# Mutating a minibinder against SpoVG

The target is the putative septation protein SpoVG from Thermoanaerobacter sp.

Target sequence: MEITDVRVRKLNEEGKMKAVVSVTFDNEFVVHDIKVIEGQNGLFIAMPSRKTPEGEFKDIAHPINSDTRNKLQSAILKEYEKAKEQEAAHKE

Starting binder sequence: SKEEAIEAIERRYQERMDRLIDEFEARLNAAGGDPEAREKVMREFNRGMNRIEDEHEAELEAALAQ

Predicted structure:
């Protein structure tokens, strides 16, 4: 499974939720609503969930091993930093 | 006013988000290098984050409908 595209859909400059992204796998499958979060010790990602009729939240898409999680996070954070740099350069 | 209600909703959203992220970082640190414990913490964070987002959207929708 190969990450073939990362799109920054929304870029927030205020608050700790910094971006909303979409990731395409193998040019065939996309996951939306992955979030980039700024913590005190760096950036990380949050995967999408959905609300059940009972009011619980359950994951709808997530990595199932650490290698895949690291690969996904690295690709997303790389594209986020690139988008942030482009936004800063545009304002200069 | 409607503007004041929306500002309060946004402030509560940011406060809840900050608290969740602080708790997540503390729990992730406590899990150390244990892969299973780290995955549990990350998945719980995912669900908590999305609950806050869902409730925030509902509050905004209600405020804008007035």
């Amino acid at each position: 499974m190969e990450i073939t595209d990362v799109r920054v859909r929304k870029l927030n400059e205020e608050g700790k939720m910094k971006a909303v992204v979409s990731v395409t796998f193998d040019n065939e499958f996309v996951v939306h609503d992955i979030k980039v979060i700024e913590g005190q010790n760096g950036l990380f990602i949050a995967m999408p969930s959905r609300k059940t009729p009972e009011g619980e939240f359950k994951d709808i898409a997530h990595p199932i091993n650490s290698d895949t999680r690291n690969k996904l996070q690295s690709a997303i954070l790389k594209e986020y930093e690139k988008a942030k740099e482009q936004e800063a350069a545009h304002k200069e | 006013s409607k503007e004041e209600a929306i500002e309060a909703i946004e402030r509560r959203y940011q406060e809840r988000m900050d608290r969740l992220i602080d708790e997540f970082e503390a729990r992730l640190n406590a899990a150390g290098g244990d892969p299973e414990a780290r995955e549990k913490v990350m998945r719980e964070f995912n669900r908590g984050m999305n609950r806050i987002e869902d409730e925030h959207e509902a509050e905004l929708e209600a405020a804008l409908a007035q």

All structures and binding outcomes here are in silico predictions from a model of the interface, not measurements.

## Step 1: R51H

What happens when the starting binder takes the mutation R51H in helix 2?

Prediction: R51H comes out behind the starting design, which remains the template, meaning the best design so far. Histidine is shorter than arginine and usually uncharged, but neither version has a reliable placement on the target, so contacts cannot explain the difference.

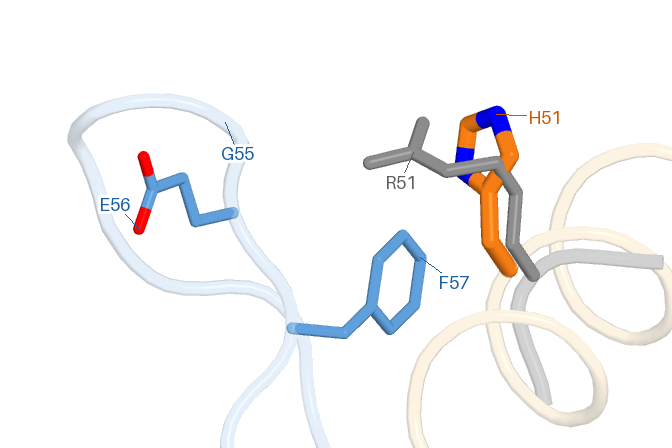
Binder mutation R51H with target G55, E56 and F57, showing the old side chain in gray, the new one in orange and target residues in blue. Dashes in these pictures mark polar contacts in a single prediction; some don't hold up in repeat predictions, and the text doesn't count them.

## Step 2: R43K

How does the binder fare with R43K, which exchanges one positive side chain for another in helix 2?

Prediction: It comes out behind, and the template keeps R43. Lysine preserves the charge without arginine's flat guanidinium group. Both complexes are too uncertain to show whether that matters at the interface.

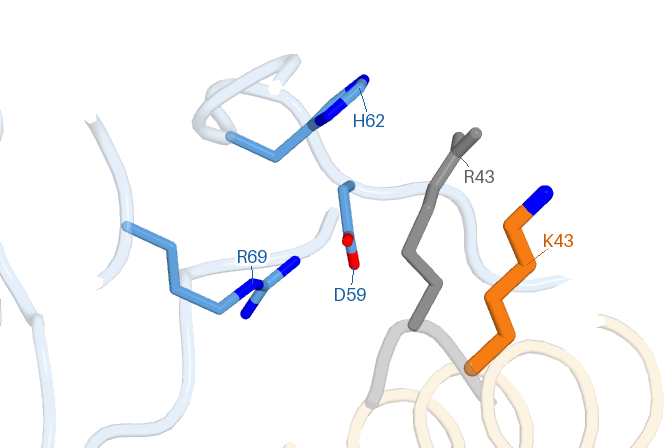
Binder mutation R43K with target D59, H62 and R69.

## Step 3: F45L

What comes of F45L, which replaces an aromatic ring in the binder's helix 2 with a smaller nonpolar group?

Prediction: The two designs come out about level, so F45 stays. Neither settles into a dependable position against SpoVG, and the tie says little about this residue's role.

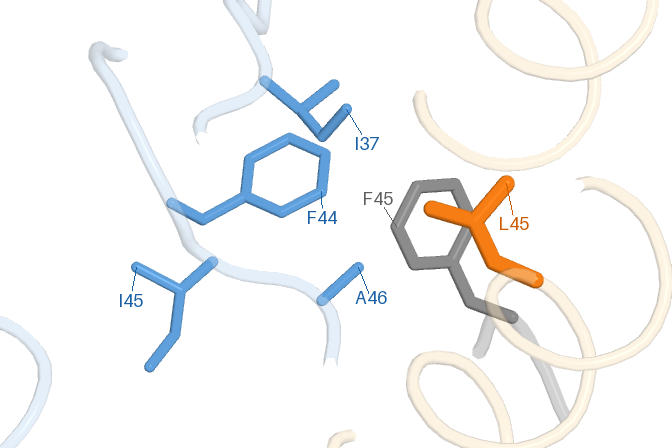
Binder mutation F45L with target I37, F44, I45 and A46.

## Step 4: M42H

What does M42H do by putting a polar ring in place of a flexible methionine in the binder's helix 2?

Prediction: M42H comes out ahead and becomes the template. The binder now has a credible modelled position, with H42 resting against target R69. An imidazole ring can stack on arginine's guanidinium group or accept a hydrogen bond from it, which may suit this spot better than methionine does.

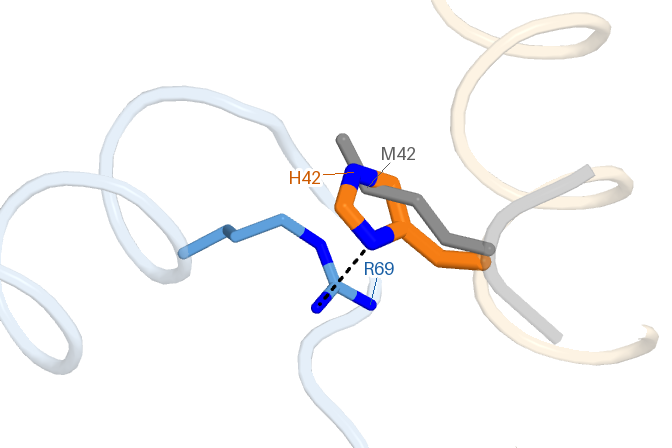
Binder mutation M42H with target R69.

## Step 5: D22M

Does it matter if D22M turns an acidic residue in the binder's helix 1 into a nonpolar one?

Prediction: The mutant comes out roughly even with the template and is not kept. D22 only grazes target Q40, and methionine finds no lasting partner. Elsewhere, the salt bridge from binder D18 to target K16 disappears, with no evident net cost.

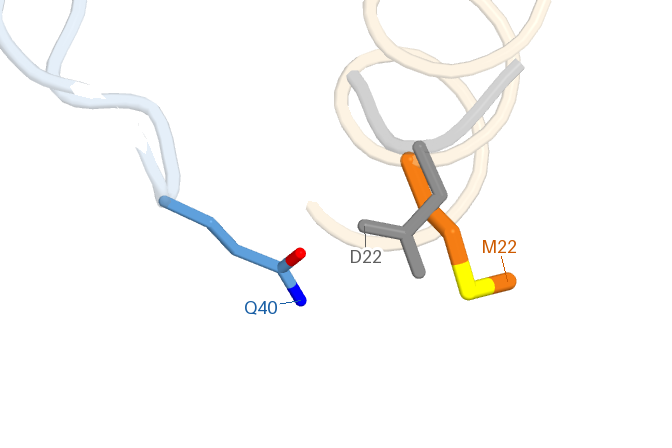
Binder mutation D22M with target Q40.

## Step 6: E25Q

What follows from E25Q, which removes a charge from the binder's helix 1 while preserving the side chain's size?

Prediction: E25Q comes out behind, so E25 stays. The glutamate lies against target loop residues G39 and Q40 and hydrogen bonds to the backbone of Q40 and N41. Glutamine merely brushes these residues and target F44. A carboxylate is probably the better acceptor for the loop's backbone NH groups.

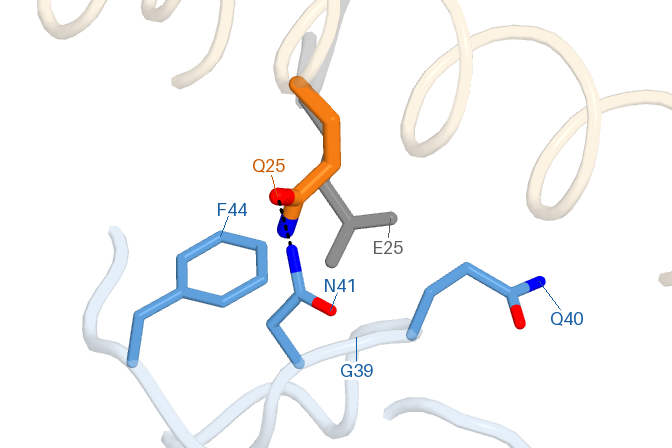
Binder mutation E25Q with target G39, Q40, N41 and F44.

## Step 7: H42V

How does a small, branched side chain perform in the binder's helix 2, with H42V?

Prediction: Valine comes out far behind, and the template retains H42. Histidine sits against target R69, whereas the valine design cannot be placed reliably at all. Since methionine also leaves the placement uncertain, this position seems to need something the polar ring offers beyond nonpolar bulk.

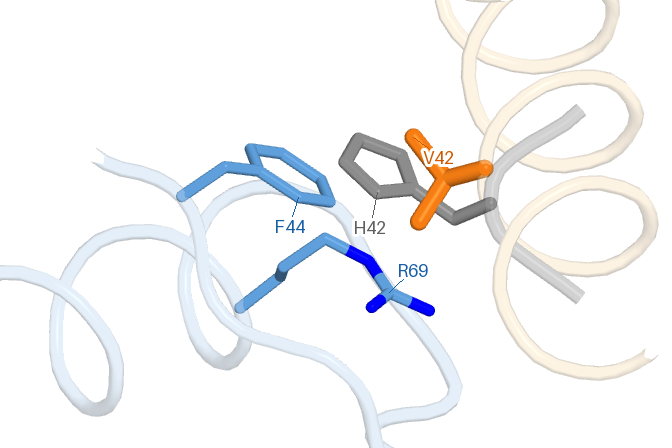
Binder mutation H42V with target F44 and R69.

## Step 8: Q14E

What is the effect of Q14E, which adds a negative charge to the binder's helix 1?

Prediction: Q14E comes out about level, leaving the template unchanged. Both side chains only skim target G15 and K16. The new carboxylate forms no salt bridge with that lysine, perhaps because it sits at the fringe of the interface.

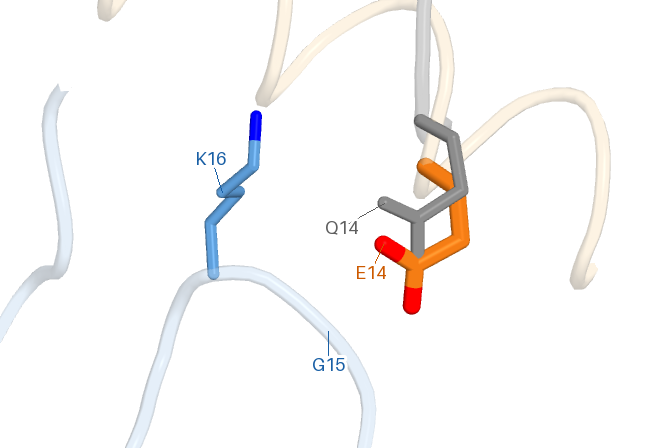
Binder mutation Q14E with target G15 and K16.

## Step 9: R47H

Where does R47H, an arginine-to-histidine mutation in helix 2, leave the binder?

Prediction: It comes out far behind, and R47 is retained. The arginine lies against target F57 and forms a salt bridge with target D59. With histidine, the binder's position becomes uncertain. The shorter, mostly neutral ring probably lacks the reach and charge to serve both partners.

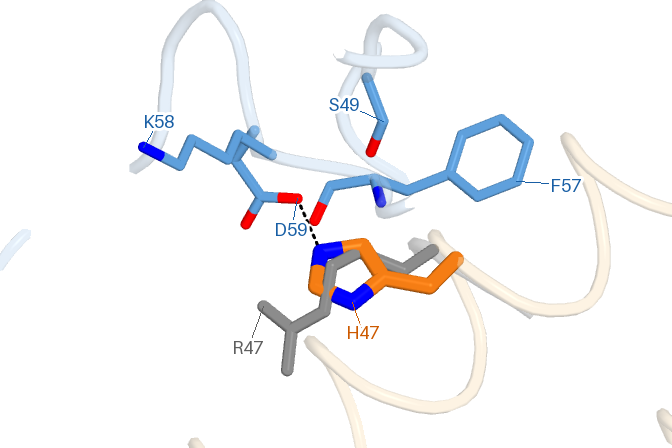
Binder mutation R47H with target S49, F57, K58 and D59.

## Step 10: F24L

How does leucine compare with phenylalanine when the binder's helix 1 takes F24L?

Prediction: Leucine comes out behind, so the template keeps F24. Both side chains nestle against target F44, and the contacts alone do not explain the gap. One possibility is that phenylalanine's broader face fits the target's aromatic ring better.

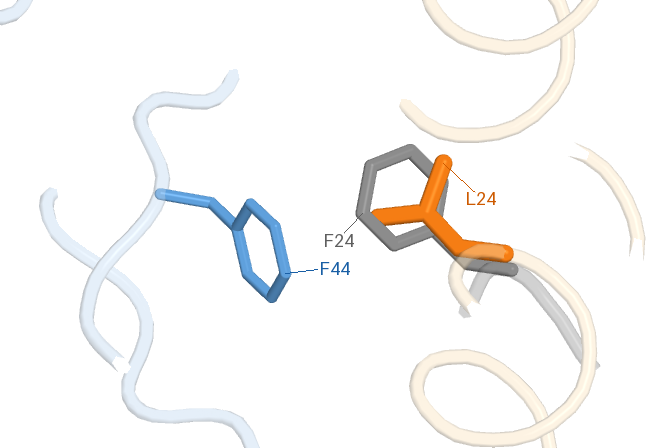
Binder mutation F24L with target F44.

## Step 11: E25R

What if E25R reverses the charge at position 25 in the binder's helix 1?

Prediction: The reversal comes out far behind and is dropped. E25 hydrogen bonds to the backbone of target Q40 and N41, while the arginine design has no trustworthy docked arrangement. Arginine's side chain donates hydrogen bonds, so it is unlikely to replace an acceptor at this loop.

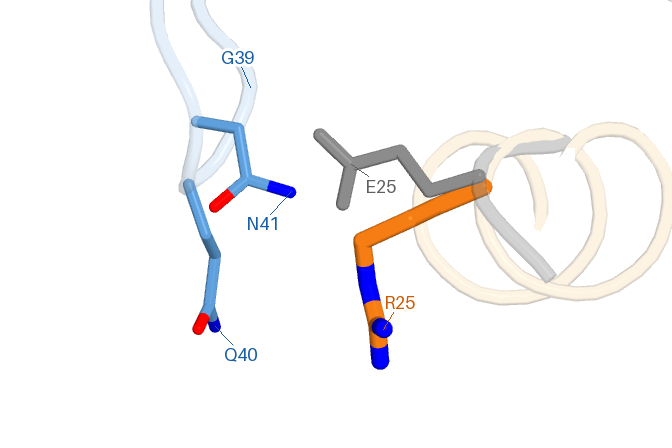
Binder mutation E25R with target G39, Q40 and N41.

## Step 12: E39L

How does the binder respond to E39L, which trades an acid for a hydrophobic residue in helix 2?

Prediction: E39L comes out ahead and is carried into the template. E39 touches target R69 and forms a salt bridge with it. Leucine gives up the bridge but fits against both R69 and target N65. The wider packing may be worth more than a charge pair that must compete with water.

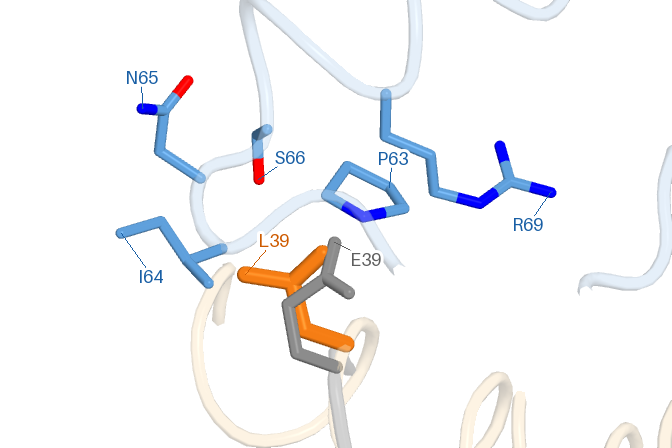
Binder mutation E39L with target P63, I64, N65, S66 and R69.

## Step 13: L39A

What happens when L39A shortens that same binder side chain to a methyl group?

Prediction: The alanine design comes out far behind, and L39 stays. Leucine spans target N65 and R69, but with alanine the complex is no longer well defined. Both glutamate and leucine reach R69, which suggests that this position needs enough length to meet the target.

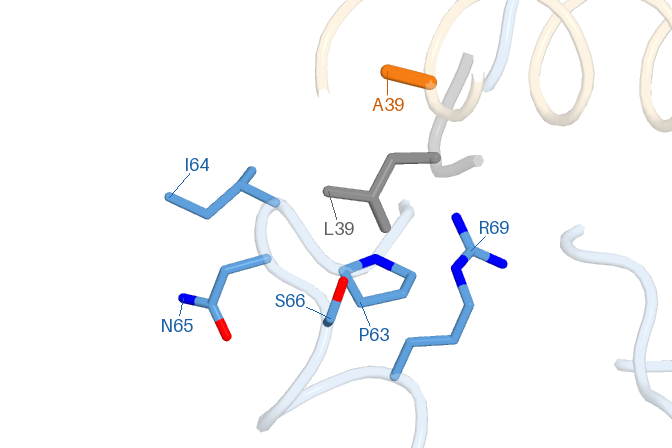
Binder mutation L39A with target P63, I64, N65, S66 and R69.

## Step 14: D54Y

What does D54Y change by placing an aromatic ring farther along the binder's helix 2?

Prediction: Tyrosine comes out ahead, giving a new template. D54 forms a salt bridge with target K51 and touches target F57, whereas Y54 packs against both. Its ring plausibly offers more surface to the lysine's hydrocarbon stem and the phenylalanine. Binder N50 also shifts its packing from target F57 to P48, which may contribute.

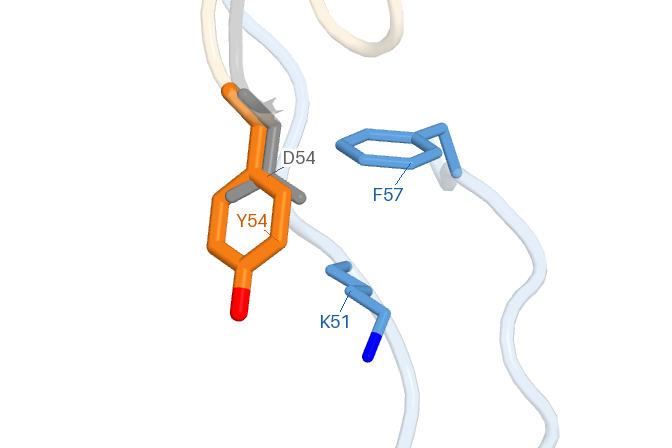
Binder mutation D54Y with target K51 and F57.

## Step 15: D18A

What results when D18A removes a carboxylate from the binder's helix 1?

Prediction: Mutant and template come out about even, and D18 remains. Its salt bridge with target K16 is lost, and alanine makes no consistent contact. As in step 5, this charge pair appears to add little to predicted binding.

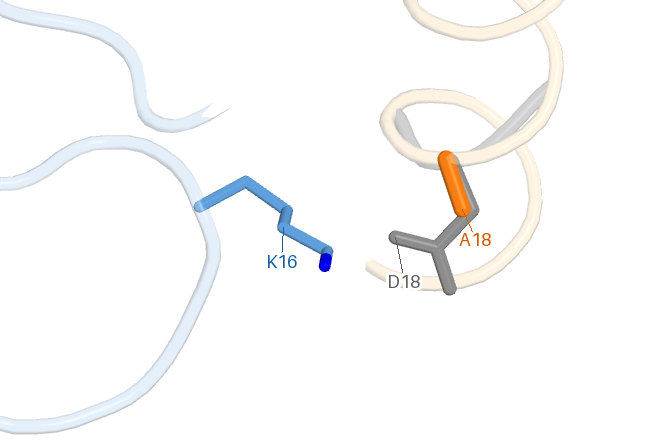
Binder mutation D18A with target K16.

## Step 16: E53Q

Does E53Q, an acid-to-amide mutation in the binder's helix 2, make a difference?

Prediction: E53Q comes out essentially level and is not adopted. Either side chain has only a glancing contact with target M17, so the charge seems to matter little here.

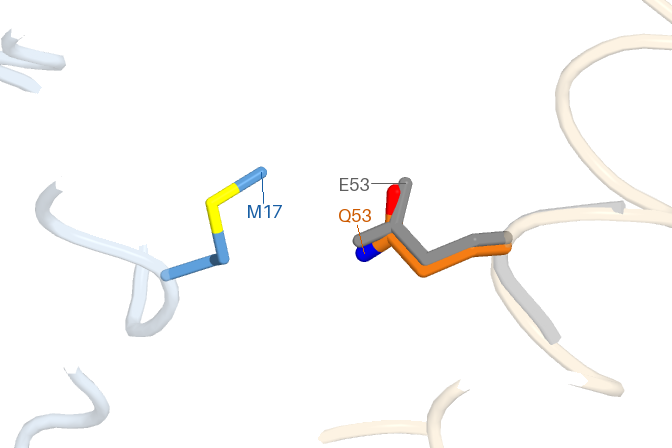
Binder mutation E53Q with target M17.

## Step 17: N46S

How does a smaller polar residue fare in the binder's helix 2, with N46S?

Prediction: N46S comes out ahead and joins the template. Like asparagine, serine sits against target A46 and M47 and hydrogen bonds to the M47 backbone.

The differences lie elsewhere. Binder M17 gains packing with target K16, binder E25 with target F44, and binder R47 with target D59. Meanwhile binder F45, M49 and N50 lose packing with target F44, K35 and P48, respectively. Serine may let the helices settle differently, though no single contact can be credited.

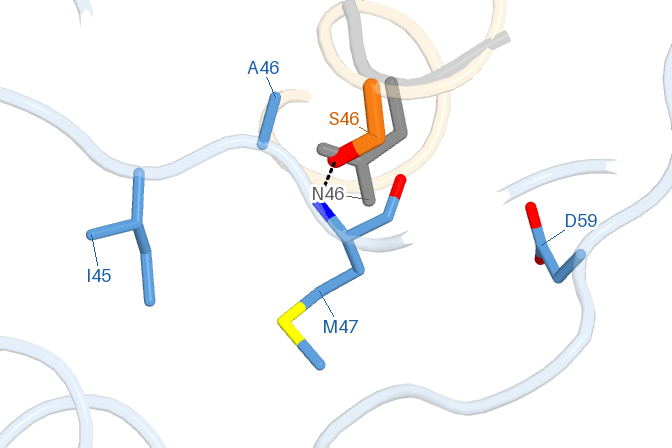
Binder mutation N46S with target I45, A46, M47 and D59.

## Step 18: E25R

What does E25R do in helix 1 now that the binder carries L39, S46 and Y54?

Prediction: It comes out behind, and E25 stays. Arginine touches target Q40 and hydrogen bonds to it. Glutamate engages more of the target, lying against G39, Q40 and F44 and bonding to the backbone of Q40 and N41 as well as the N41 side chain. The setback is milder than in step 11, possibly because the intervening mutations help hold the binder in place.

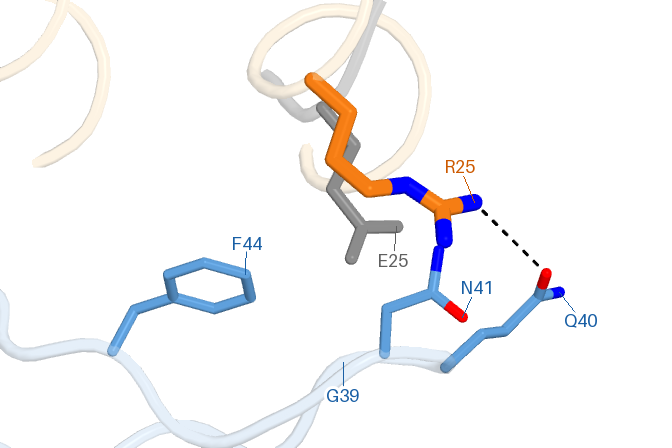
Binder mutation E25R with target G39, Q40, N41 and F44.

## Step 19: M49A

What comes of M49A, which trims a long nonpolar side chain in the binder's helix 2?

Prediction: The mutant comes out about level, so the template keeps M49. Methionine rests on target I37 and A46, which alanine hardly reaches. Binder M17 moves from target K16 to I37 and may make up for the lost packing.

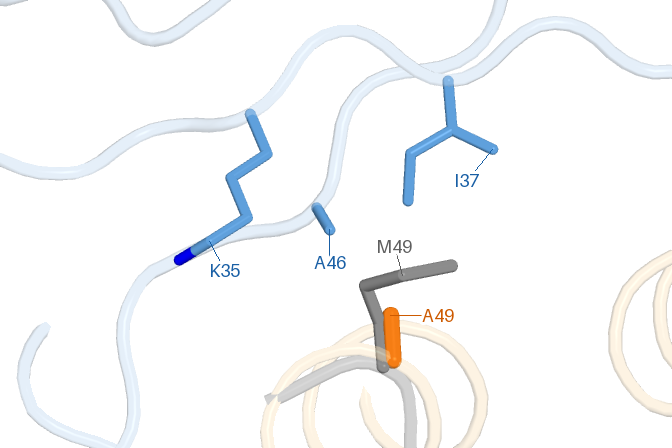
Binder mutation M49A with target K35, I37 and A46.

## The final design: E39L, M42H, N46S and D54Y

The best design overall is the template from step 17. It comes out far ahead of the starting binder in the prediction, and its interface is modelled with confidence.

Final binder sequence: SKEEAIEAIERRYQERMDRLIDEFEARLNAAGGDPEARLKVHREFSRGMNRIEYEHEAELEAALAQ

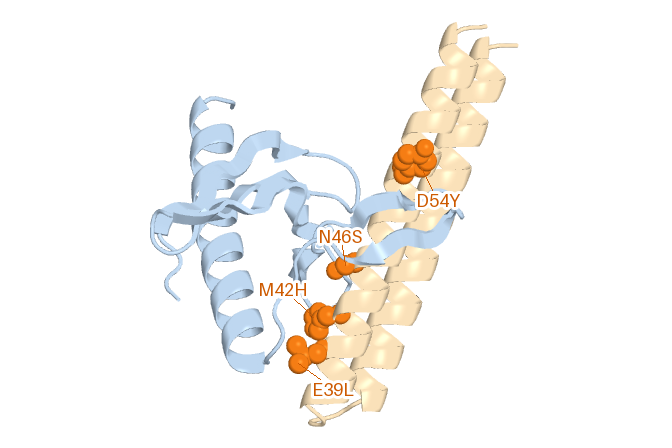
The whole final complex, with the target in pale blue, the binder in pale orange and the side chains that differ from the start as orange spheres.

## What does SpoVG want from a binder?

Along the binder's helix 2, the predictions favor a sizeable nonpolar residue at 39, where leucine meets target N65 and R69, and a histidine at 42, which in the final design both packs against and hydrogen bonds to R69. They prefer a small polar serine at 46, bonded to the backbone of target M47. Farther along, they favor a long, positive arginine at 47 for target F57 and D59, and an aromatic tyrosine at 54 for target K51 and F57. Binder R51 ends up against target F57 and bonded to the G55 backbone, although its only test comes while the complex is still uncertain.

On the binder's helix 1, the predictions favor an aromatic ring at 24 against target F44, and a glutamate at 25 to accept hydrogen bonds from the target loop at Q40 and N41.

The binder mutations to avoid, by these predictions, are those that neutralize or reverse E25, shrink L39 to alanine, replace H42 with valine or methionine, or swap F24 for leucine. Histidine at 47 or 51 and lysine at 43 also trail arginine. Binder positions 14, 18, 22, 49 and 53 tolerate the mutations tried. Salt bridges are best judged individually: the one from binder R47 appears important, the one from D18 appears dispensable, and at 39 and 54 the predictions favor packing over a charge pair.